# Substitutions in a minibinder against an isochorismatase-like protein

The target is an isochorismatase-like domain-containing protein from Lactobacillales.

Target sequence: MNNELLLVIDIQTGTLAPIIGKDKLINNINALIDFFHEHNAPIIFVQQAGYGAISSKVNKTMDDFITKKSKPNAFTSQEFAQTIEKINRKSVVVTGLMSNACVQHTCKGALANGYSVTLISDAHDSVIKPLRKIYNDRLSKQGATTLTTEEYLARK

Starting binder: DLSALELIIKFADYFDEKAPDDFKDYFLFMLFLYHAYRKAKNGPFSPEDLERAFDEFVEDEEDRPYVRLLRRILREFLREQ

Predicted structure:
């Protein structure tokens, strides 16, 4: 936990509404949030402009960071870029919505900016269910490490 | 169907590349892709079917800036197929 930060991407009232099976997604994300809080490790909640408040279903606290973005790749947000640089961790653990969009583009952005990327394979999702598996495979080939929530928590 | 899902994914990637930097209607775009995906599960799905799915999705909202943008990018994509 000494070099990791958790990204929770776009888990908001507007983005979560159409997701089928969202309870399992939220449970996995909250297990990771709780784990990071227990270890005093940083969390950034990324908020897409125009899609509502960060969902009350996630275990966010006042000590967690919140940054806004208007494009899929969070690194295009100056607020996000400044926050993640200030946090000064070299490994990002990625969760959120949606697998093929903001999750993919932020993973690629993190890799391009020199971060090690761990994509939690069952803690991101899409309205099109096959895309989760497809993008787990694609991003792994592009340099991300993929682990399930259980595998990640068991290793630590 | 893999080929139909592959077409939808190709368009999604194309749109992500071509959309302007200030695009705000990403959620509506995802709902369109979902509509197309549901049609693709119900039978053969060609590039012409993707455009039909879009026409169904936008129905009475043709004059909205989002709709005009998505239609323009979709038509550019389809010409390249």
């Amino acid at each position: 936990m000494n070099n990791e930060l958790l990204l929770v991407i776009d888990i908001q009232t507007g983005t979560l509404a159409p997701i089928i099976g969202k309870d399992k997604l939220i449970n996995n994300i909250n297990a990771l949030i709780d784990f990071f809080h227990e270890h005093n490790a940083p969390i950034i909640f990324v908020q897409q402009a125009g899609y509502g408040a960060i969902s009350s279903k996630v275990n966010k606290t006042m000590d967690d960071f919140i940054t806004k973005k208007s494009k899929p790749n969070a690194f295009t947000s100056q607020e996000f870029a400044q926050t993640i640089e200030k946090i000064n961790r070299k490994s990002v653990v990625v969760t959120g919505l949606m697998s093929n969009a903001c999750v993919q583009h932020t993973c690629k952005g993190a890799l391009a900016n020199g971060y090690s990327v761990t994509l939690i394979s069952d803690a991101h999702d899409s309205v099109i269910k096959p895309l989760r598996k497809i993008y787990n495979d694609r991003l792994s080939k592009q340099g991300a490490t993929t682990l399930t929530t259980e595998e990640y928590l068991a290793r630590k | 169907d893999l080929s139909a899902l592959e077409l939808i994914i190709k368009f999604a990637d194309y749109f992500d590349e071509k959309a302007p930097d200030d695009f705000k209607d990403y959620f509506l775009f995802m709902l369109f892709l979902y509509h197309a995906y549901r049609k693709a599960k119900n039978g053969p799905f060609s590039p012409e079917d993707l455009e039909r799915a879009f026409d169904e999705f936008v129905e009475d909202e043709e004059d909205r800036p989002y709709v005009r943008l998505l239609r323009r990018i979709l038509r550019e994509f389809l010409r390249e197929q």

All structures and binding effects described here are computed predictions, not measurements.

## 1. I9W

Compared with the starting binder, the first template, I9W is predicted to reduce affinity sharply. I9, in binder helix 1, rests against target L131 and I134. The variant has no reliable bound model, but tryptophan may be too bulky for this hydrophobic patch. I9 stays.

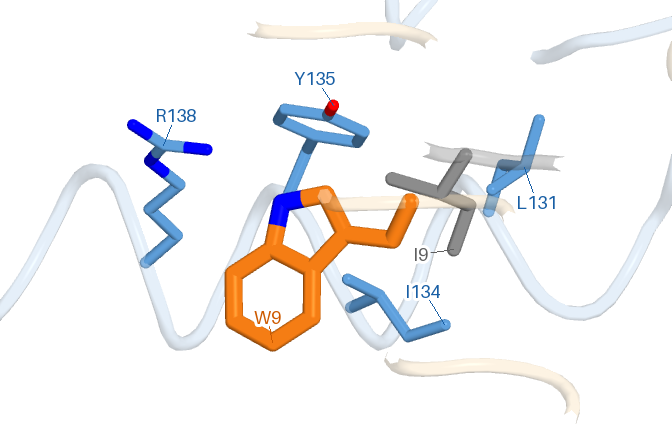
I9W, with the old side chain gray, the new one orange, and target L131, I134, Y135 and R138 blue. Dashes in these pictures mark polar contacts in a single prediction; the text counts only contacts that most of the models share.

## 2. Y26H, L33F

When introduced into helix 2, Y26H and L33F are predicted to impair binding. Binder Y26 contacts target A101 and forms a backbone hydrogen bond with target Y51, while L33 only grazes target I128. The variant cannot be placed confidently, neither substitution can be singled out, and both are dropped.

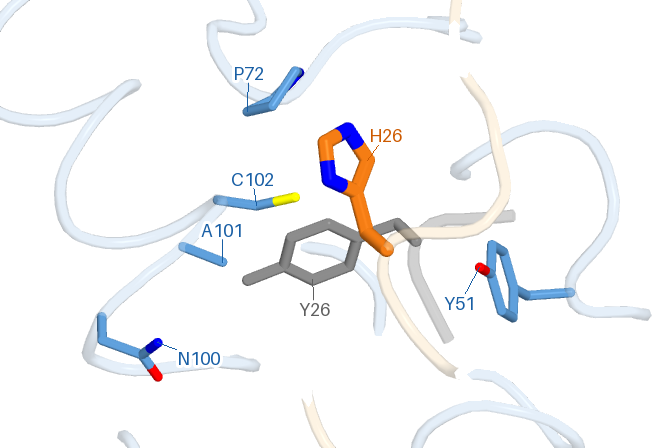
Y26H near target Y51, P72 and A101.

## 3. K18Q

If K18Q is applied, binding is expected to stay about level. Neither lysine nor glutamine at this helix 1 position touches the target consistently, so the charge appears unimportant. The template is unchanged.

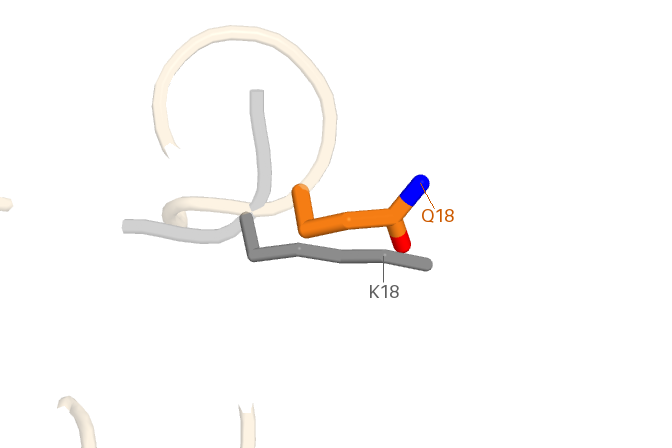
K18Q, with no target residue close enough to show.

## 4. I8V, D21E, Y26L, F27S

Relative to the template, I8V, D21E, Y26L and F27S are predicted to reduce affinity. Binder I8 is marginal to the interface, but D21 forms a salt bridge with target K71, and F27 lies against target T15, P18 and Y51. Trading that ring for a small polar serine is a plausible cost, although the variant's pose is uncertain. The set is discarded.

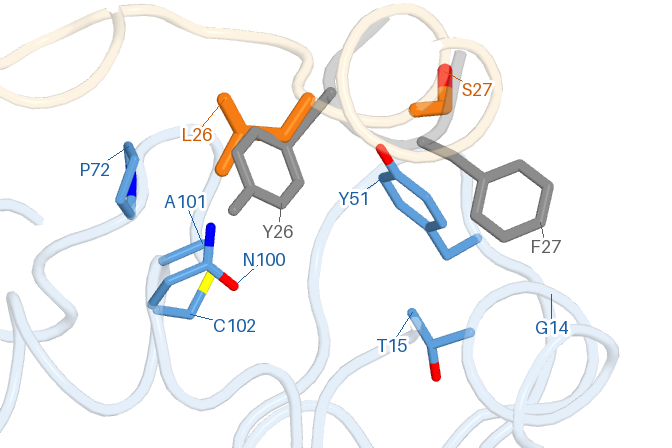
Y26L and F27S near target T15, Y51 and A101.

## 5. K24Y, Y26L, L31I, Y34W

Introduced together, K24Y, Y26L, L31I and Y34W have little predicted effect on binding. Binder position 24 trades a backbone hydrogen bond to target Y51 for packing against P72, and position 31 loses a faint contact. L26 keeps the backbone bond to target Y51, and W34 still meets target V127. Gains and losses seem to balance, and the template stands.

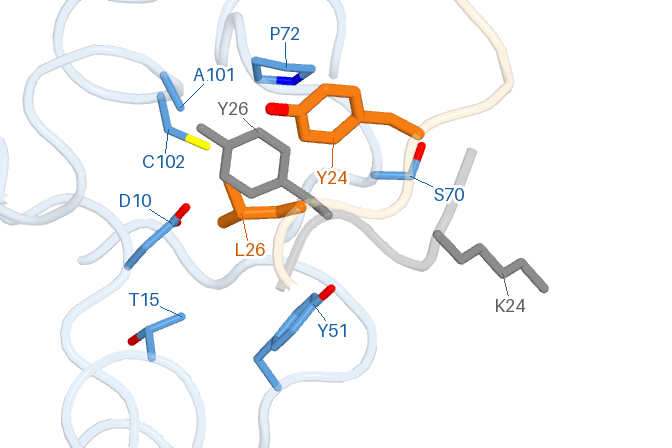
Y26L and K24Y near target Y51, P72 and A101.

## 6. I9W, D16N, D21E, L31F

If I9W, D16N, D21E and L31F are applied, predicted binding falls steeply. The original residues meet target L131 and I134, H105, K71 and, faintly, P18, respectively. No dependable pose emerges for the variant. I9W could suffice to explain the loss, given step 1, though the others may contribute. None is kept.

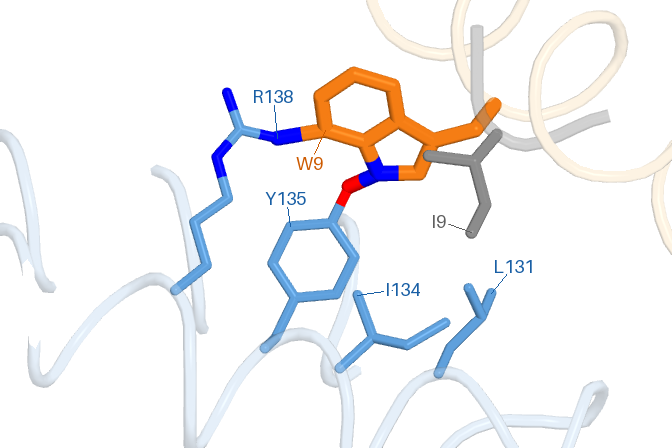
I9W beside target L131, I134, Y135 and R138.

## 7. D1G, A12N

Compared with the template, D1G and A12N are predicted to enhance affinity greatly. A12 in helix 1 makes no lasting contact, whereas the longer, polar N12 hydrogen-bonds to target N100 and Y135. Binder L33 also settles against target I128, while I9, D16 and F27 each give up some contact. Position 1 engages the target in neither form, so N12 is the likelier cause. This variant becomes the template.

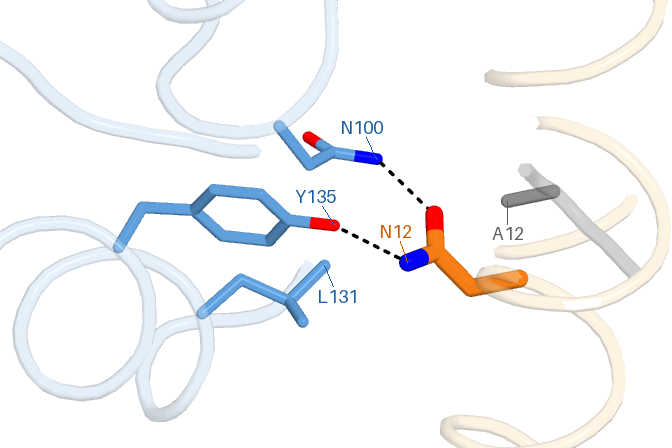
A12N with target N100, L131 and Y135.

## 8. M30N

When introduced into the new template, M30N leaves predicted binding essentially unchanged. M30 in helix 2 packs against target M98 and N100. Asparagine keeps the first contact and turns the second into a hydrogen bond, apparently an even exchange at a partly polar site. M30 is retained.

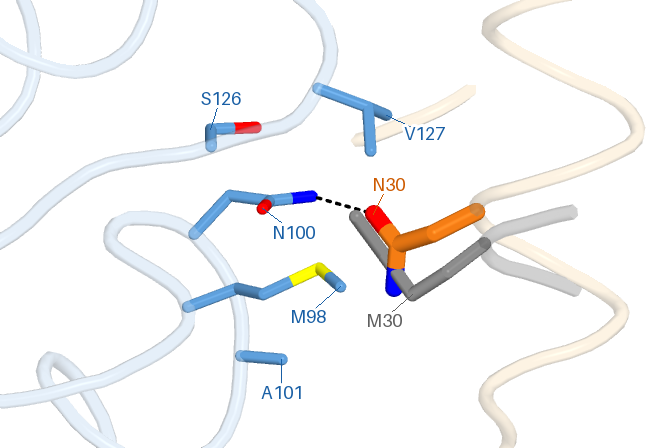
M30N with target M98, N100 and V127.

## 9. Y26P

If Y26P is applied, binding is expected to stay flat. The tyrosine contacts target P72 and A101, and the proline contacts target Q48, P72 and C102. Proline is often tolerated at the start of a helix, as here, and its ring may supply comparable packing. The template keeps Y26.

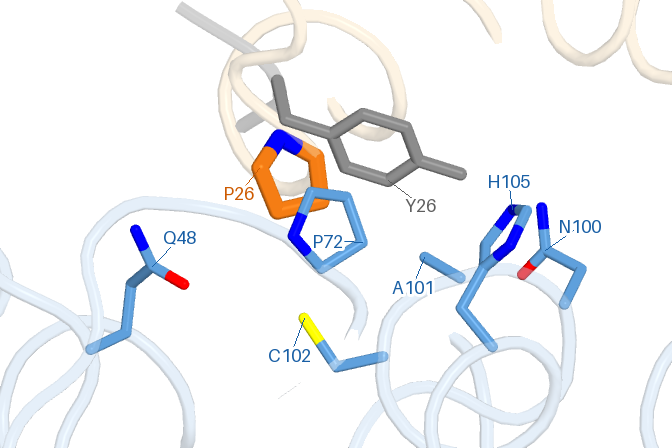
Y26P among target Q48, P72, A101 and C102.

## 10. D16H, L28Y, Y34I, Y37R

Against the template, D16H, L28Y, Y34I and Y37R are predicted to reduce affinity greatly. Binder position 16 loses its hydrogen bond to target H105, instead reaching A101 and the backbone of N100. Position 28 stays marginal, while I34 and R37 still meet target V127 and I128. Losing the aspartate or two aromatic rings could be responsible. The set is dropped.

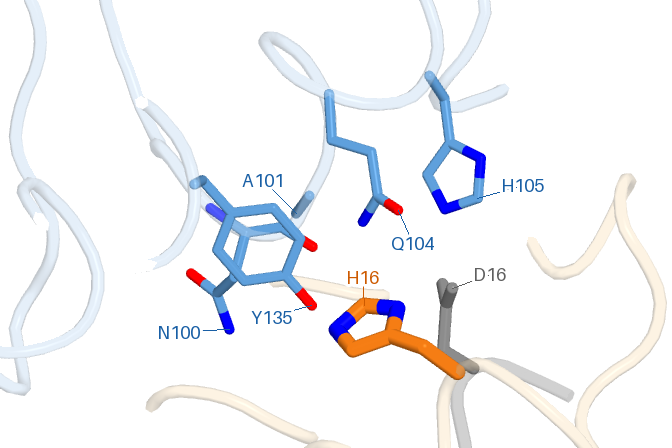
D16H with target N100, A101 and H105.

## 11. G1D, N12A, L28A, A36V

Once introduced, G1D, N12A, L28A and A36V impair modelled binding. Alanine at binder position 12 cannot keep the hydrogen bonds to target N100 and Y135, and the other three positions make little or no contact. This supports the reading of step 7 without isolating N12. The template is retained.

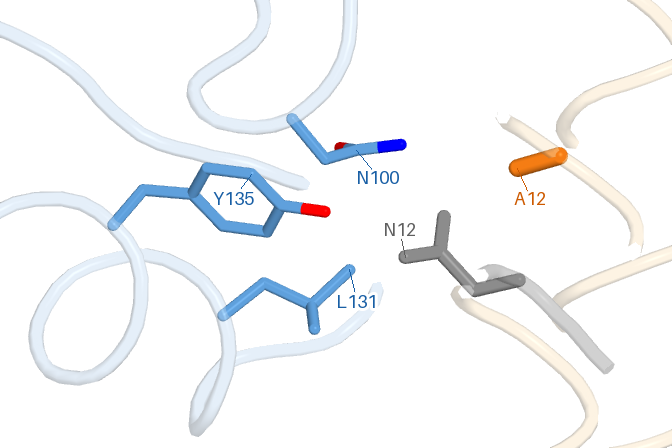
N12A beside target N100, L131 and Y135.

## 12. Y26D

If Y26D is applied, predicted binding goes down. Aspartate gains a hydrogen bond to target Y51 but gives up packing against P72 and A101. Since proline is tolerated, the position seems to need nonpolar surface more than tyrosine specifically. Y26 stays.

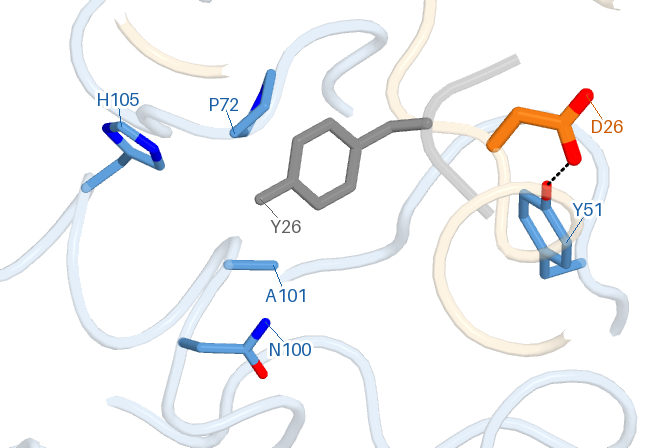
Y26D near target Y51, P72 and A101.

## 13. P20G

P20G, compared with the template, is predicted to enhance affinity. P20, in the loop between helices 1 and 2, makes no steady contact, and glycine only brushes target P72 and H105. Nearby, binder D21 gains packing and a hydrogen bond to the backbone of target N73, and K24 meets target K71, although I9 leaves target I134. A more flexible loop may fit the surface better. G20 is carried forward.

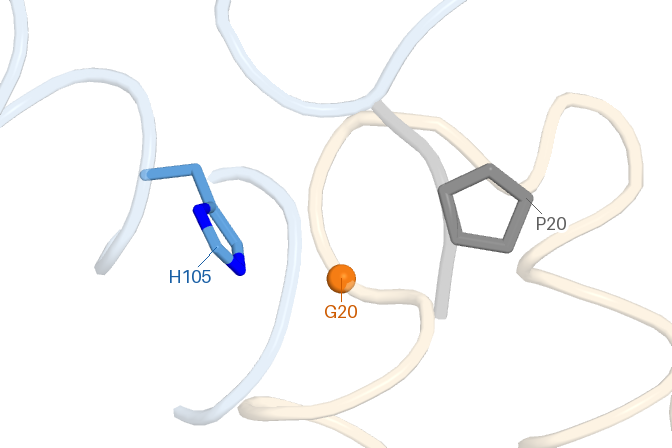
P20G near target H105, with the old binder overlaid on the new pose.

## 14. F27W, M30Y

When introduced into helix 2, F27W and M30Y severely impair predicted binding. W27 retains contact with target T15, Y51 and M98, but Y30 loses target M98 and N100, keeping only A101. The loop contacts gained in step 13 also vanish. The larger rings may displace the binder, though their effects cannot be separated. Both are rejected.

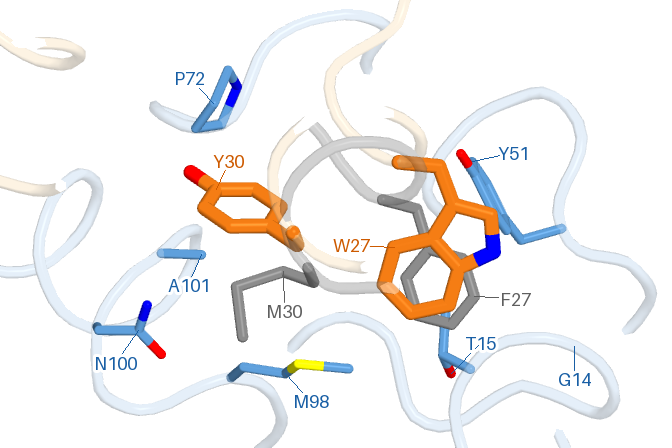
F27W and M30Y among target T15, Y51, M98 and A101.

## 15. F23A, K24P, G43R, I73L

If F23A, K24P, G43R and I73L are applied, binding is expected to rise. A23 and P24 only skim the target, and binder positions 43 and 73 make no steady contact. Target K71 loses its packing with position 24 but forms a salt bridge with binder D22. D25 packs against target Y51 and Y26 hydrogen-bonds to the backbone of target N100, while D21 releases target N73. The benefit plausibly comes from a reshaped loop. All four substitutions enter the template.

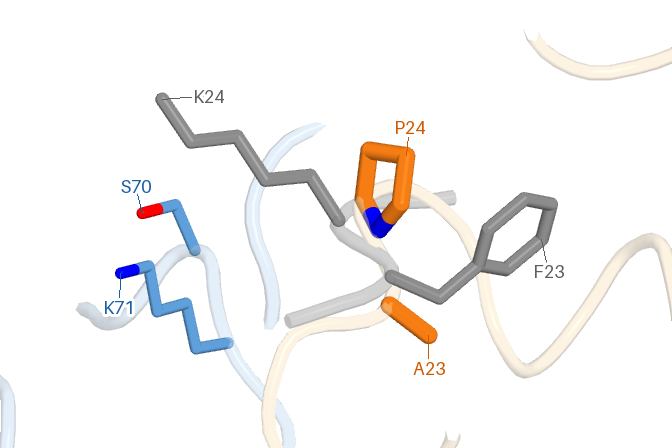
K24P and F23A beside target S70 and K71.

## 16. N12D, D25V, L28A, F45I

Relative to this template, N12D, D25V, L28A and F45I are predicted to reduce affinity. D12 preserves the hydrogen bonds to target N100 and Y135, and binder positions 28 and 45 have little or no contact to lose. V25 forfeits both a hydrogen bond and packing with target Y51, and the D22 salt bridge disappears. These loop losses are a likely cause, but the new charge at position 12 may also matter. None is adopted.

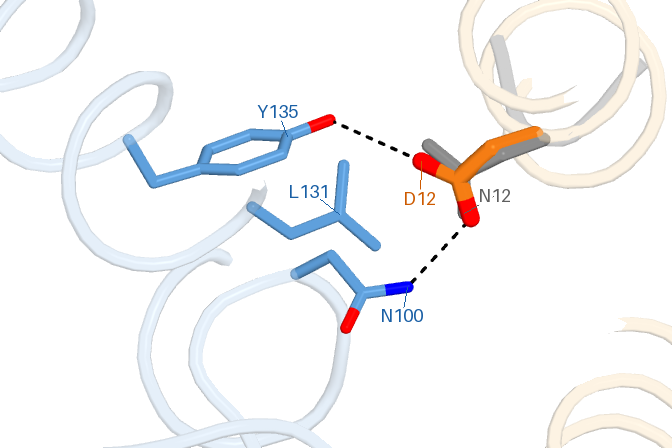
N12D with target N100, L131 and Y135.

## 17. I9M, D16N

When introduced into helix 1, I9M and D16N strongly impair computed binding. M9 keeps target I134 and adds L131. D16 hydrogen-bonds to target Q104 and H105, whereas N16 bonds only to H105, and binder D25, M30 and L33 lose some packing. The carboxylate may be important, although methionine could share the blame. The template is unchanged.

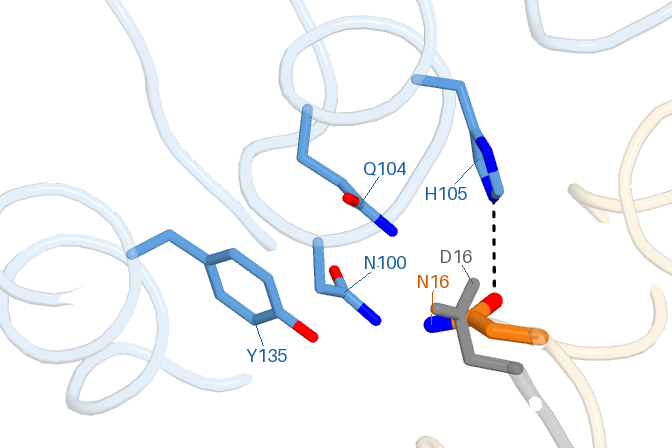
D16N near target Q104 and H105.

## 18. D16P

If D16P is applied, predicted binding drops sharply. Proline touches target H105 but loses the hydrogen bonds to it and Q104, and may also distort helix 1. Binder D21 replaces D22 as the partner of target K71, and Y26 loses its bond to target N100. D16 is kept.

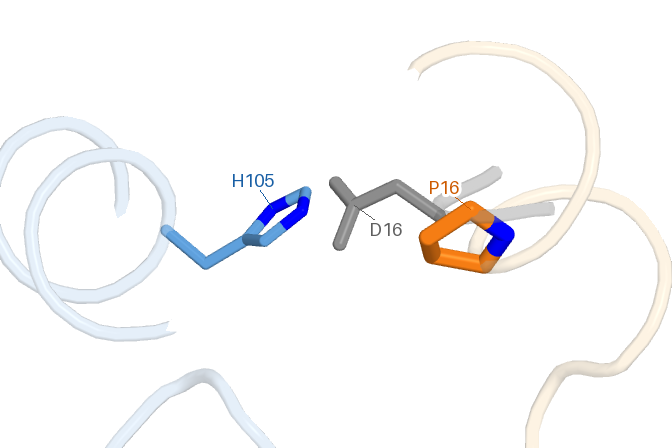
D16P near target H105, with the old binder overlaid on the new pose.

## The best design and what the target favors

The best design is the template from step 15, which carries D1G, A12N, P20G, F23A, K24P, G43R and I73L. Its interface is modelled confidently, and it is predicted to bind far better than the starting binder.

Final sequence: GLSALELIIKFNDYFDEKAGDDAPDYFLFMLFLYHAYRKAKNRPFSPEDLERAFDEFVEDEEDRPYVRLLRRLLREFLREQ

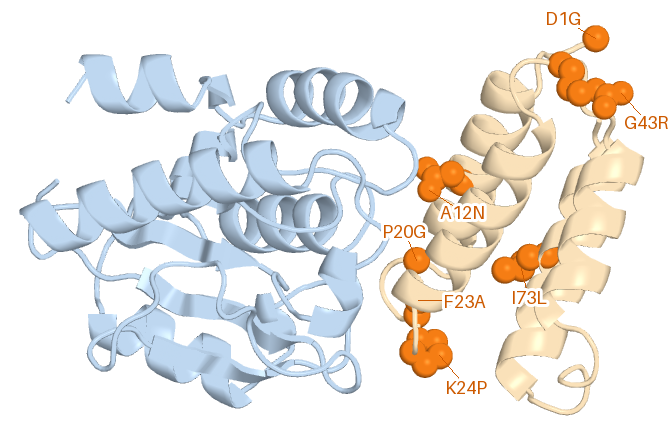
The final complex, with the target pale blue, the binder pale orange and side chains that differ from the start as orange spheres.

On binder helix 1, the predictions favor short polar side chains: N12 for target N100 and Y135, D13 for target R138, and D16 for target Q104 and H105. Beside them, aliphatic L5 and I9 cover target P130 and I134. In the loop, they favor glycine at position 20, with D22 and D25 placed to reach target K71 and Y51.

On helix 2, they favor hydrophobic packing. F27 sits among target G14, T15, P18, Y51 and M98, while binder L31, L33, Y34 and Y37 together cover target P18, V127 and I128. Binder position 26 accepts tyrosine or proline, and position 30 methionine or asparagine.

The predictions argue against tryptophan at 9, proline at 16 and aspartate at 26. Less directly, because the evidence comes from combined substitutions, they also disfavor other replacements of D16, removal of N12 or D25, serine at 27, and larger rings at 27 and 30 together.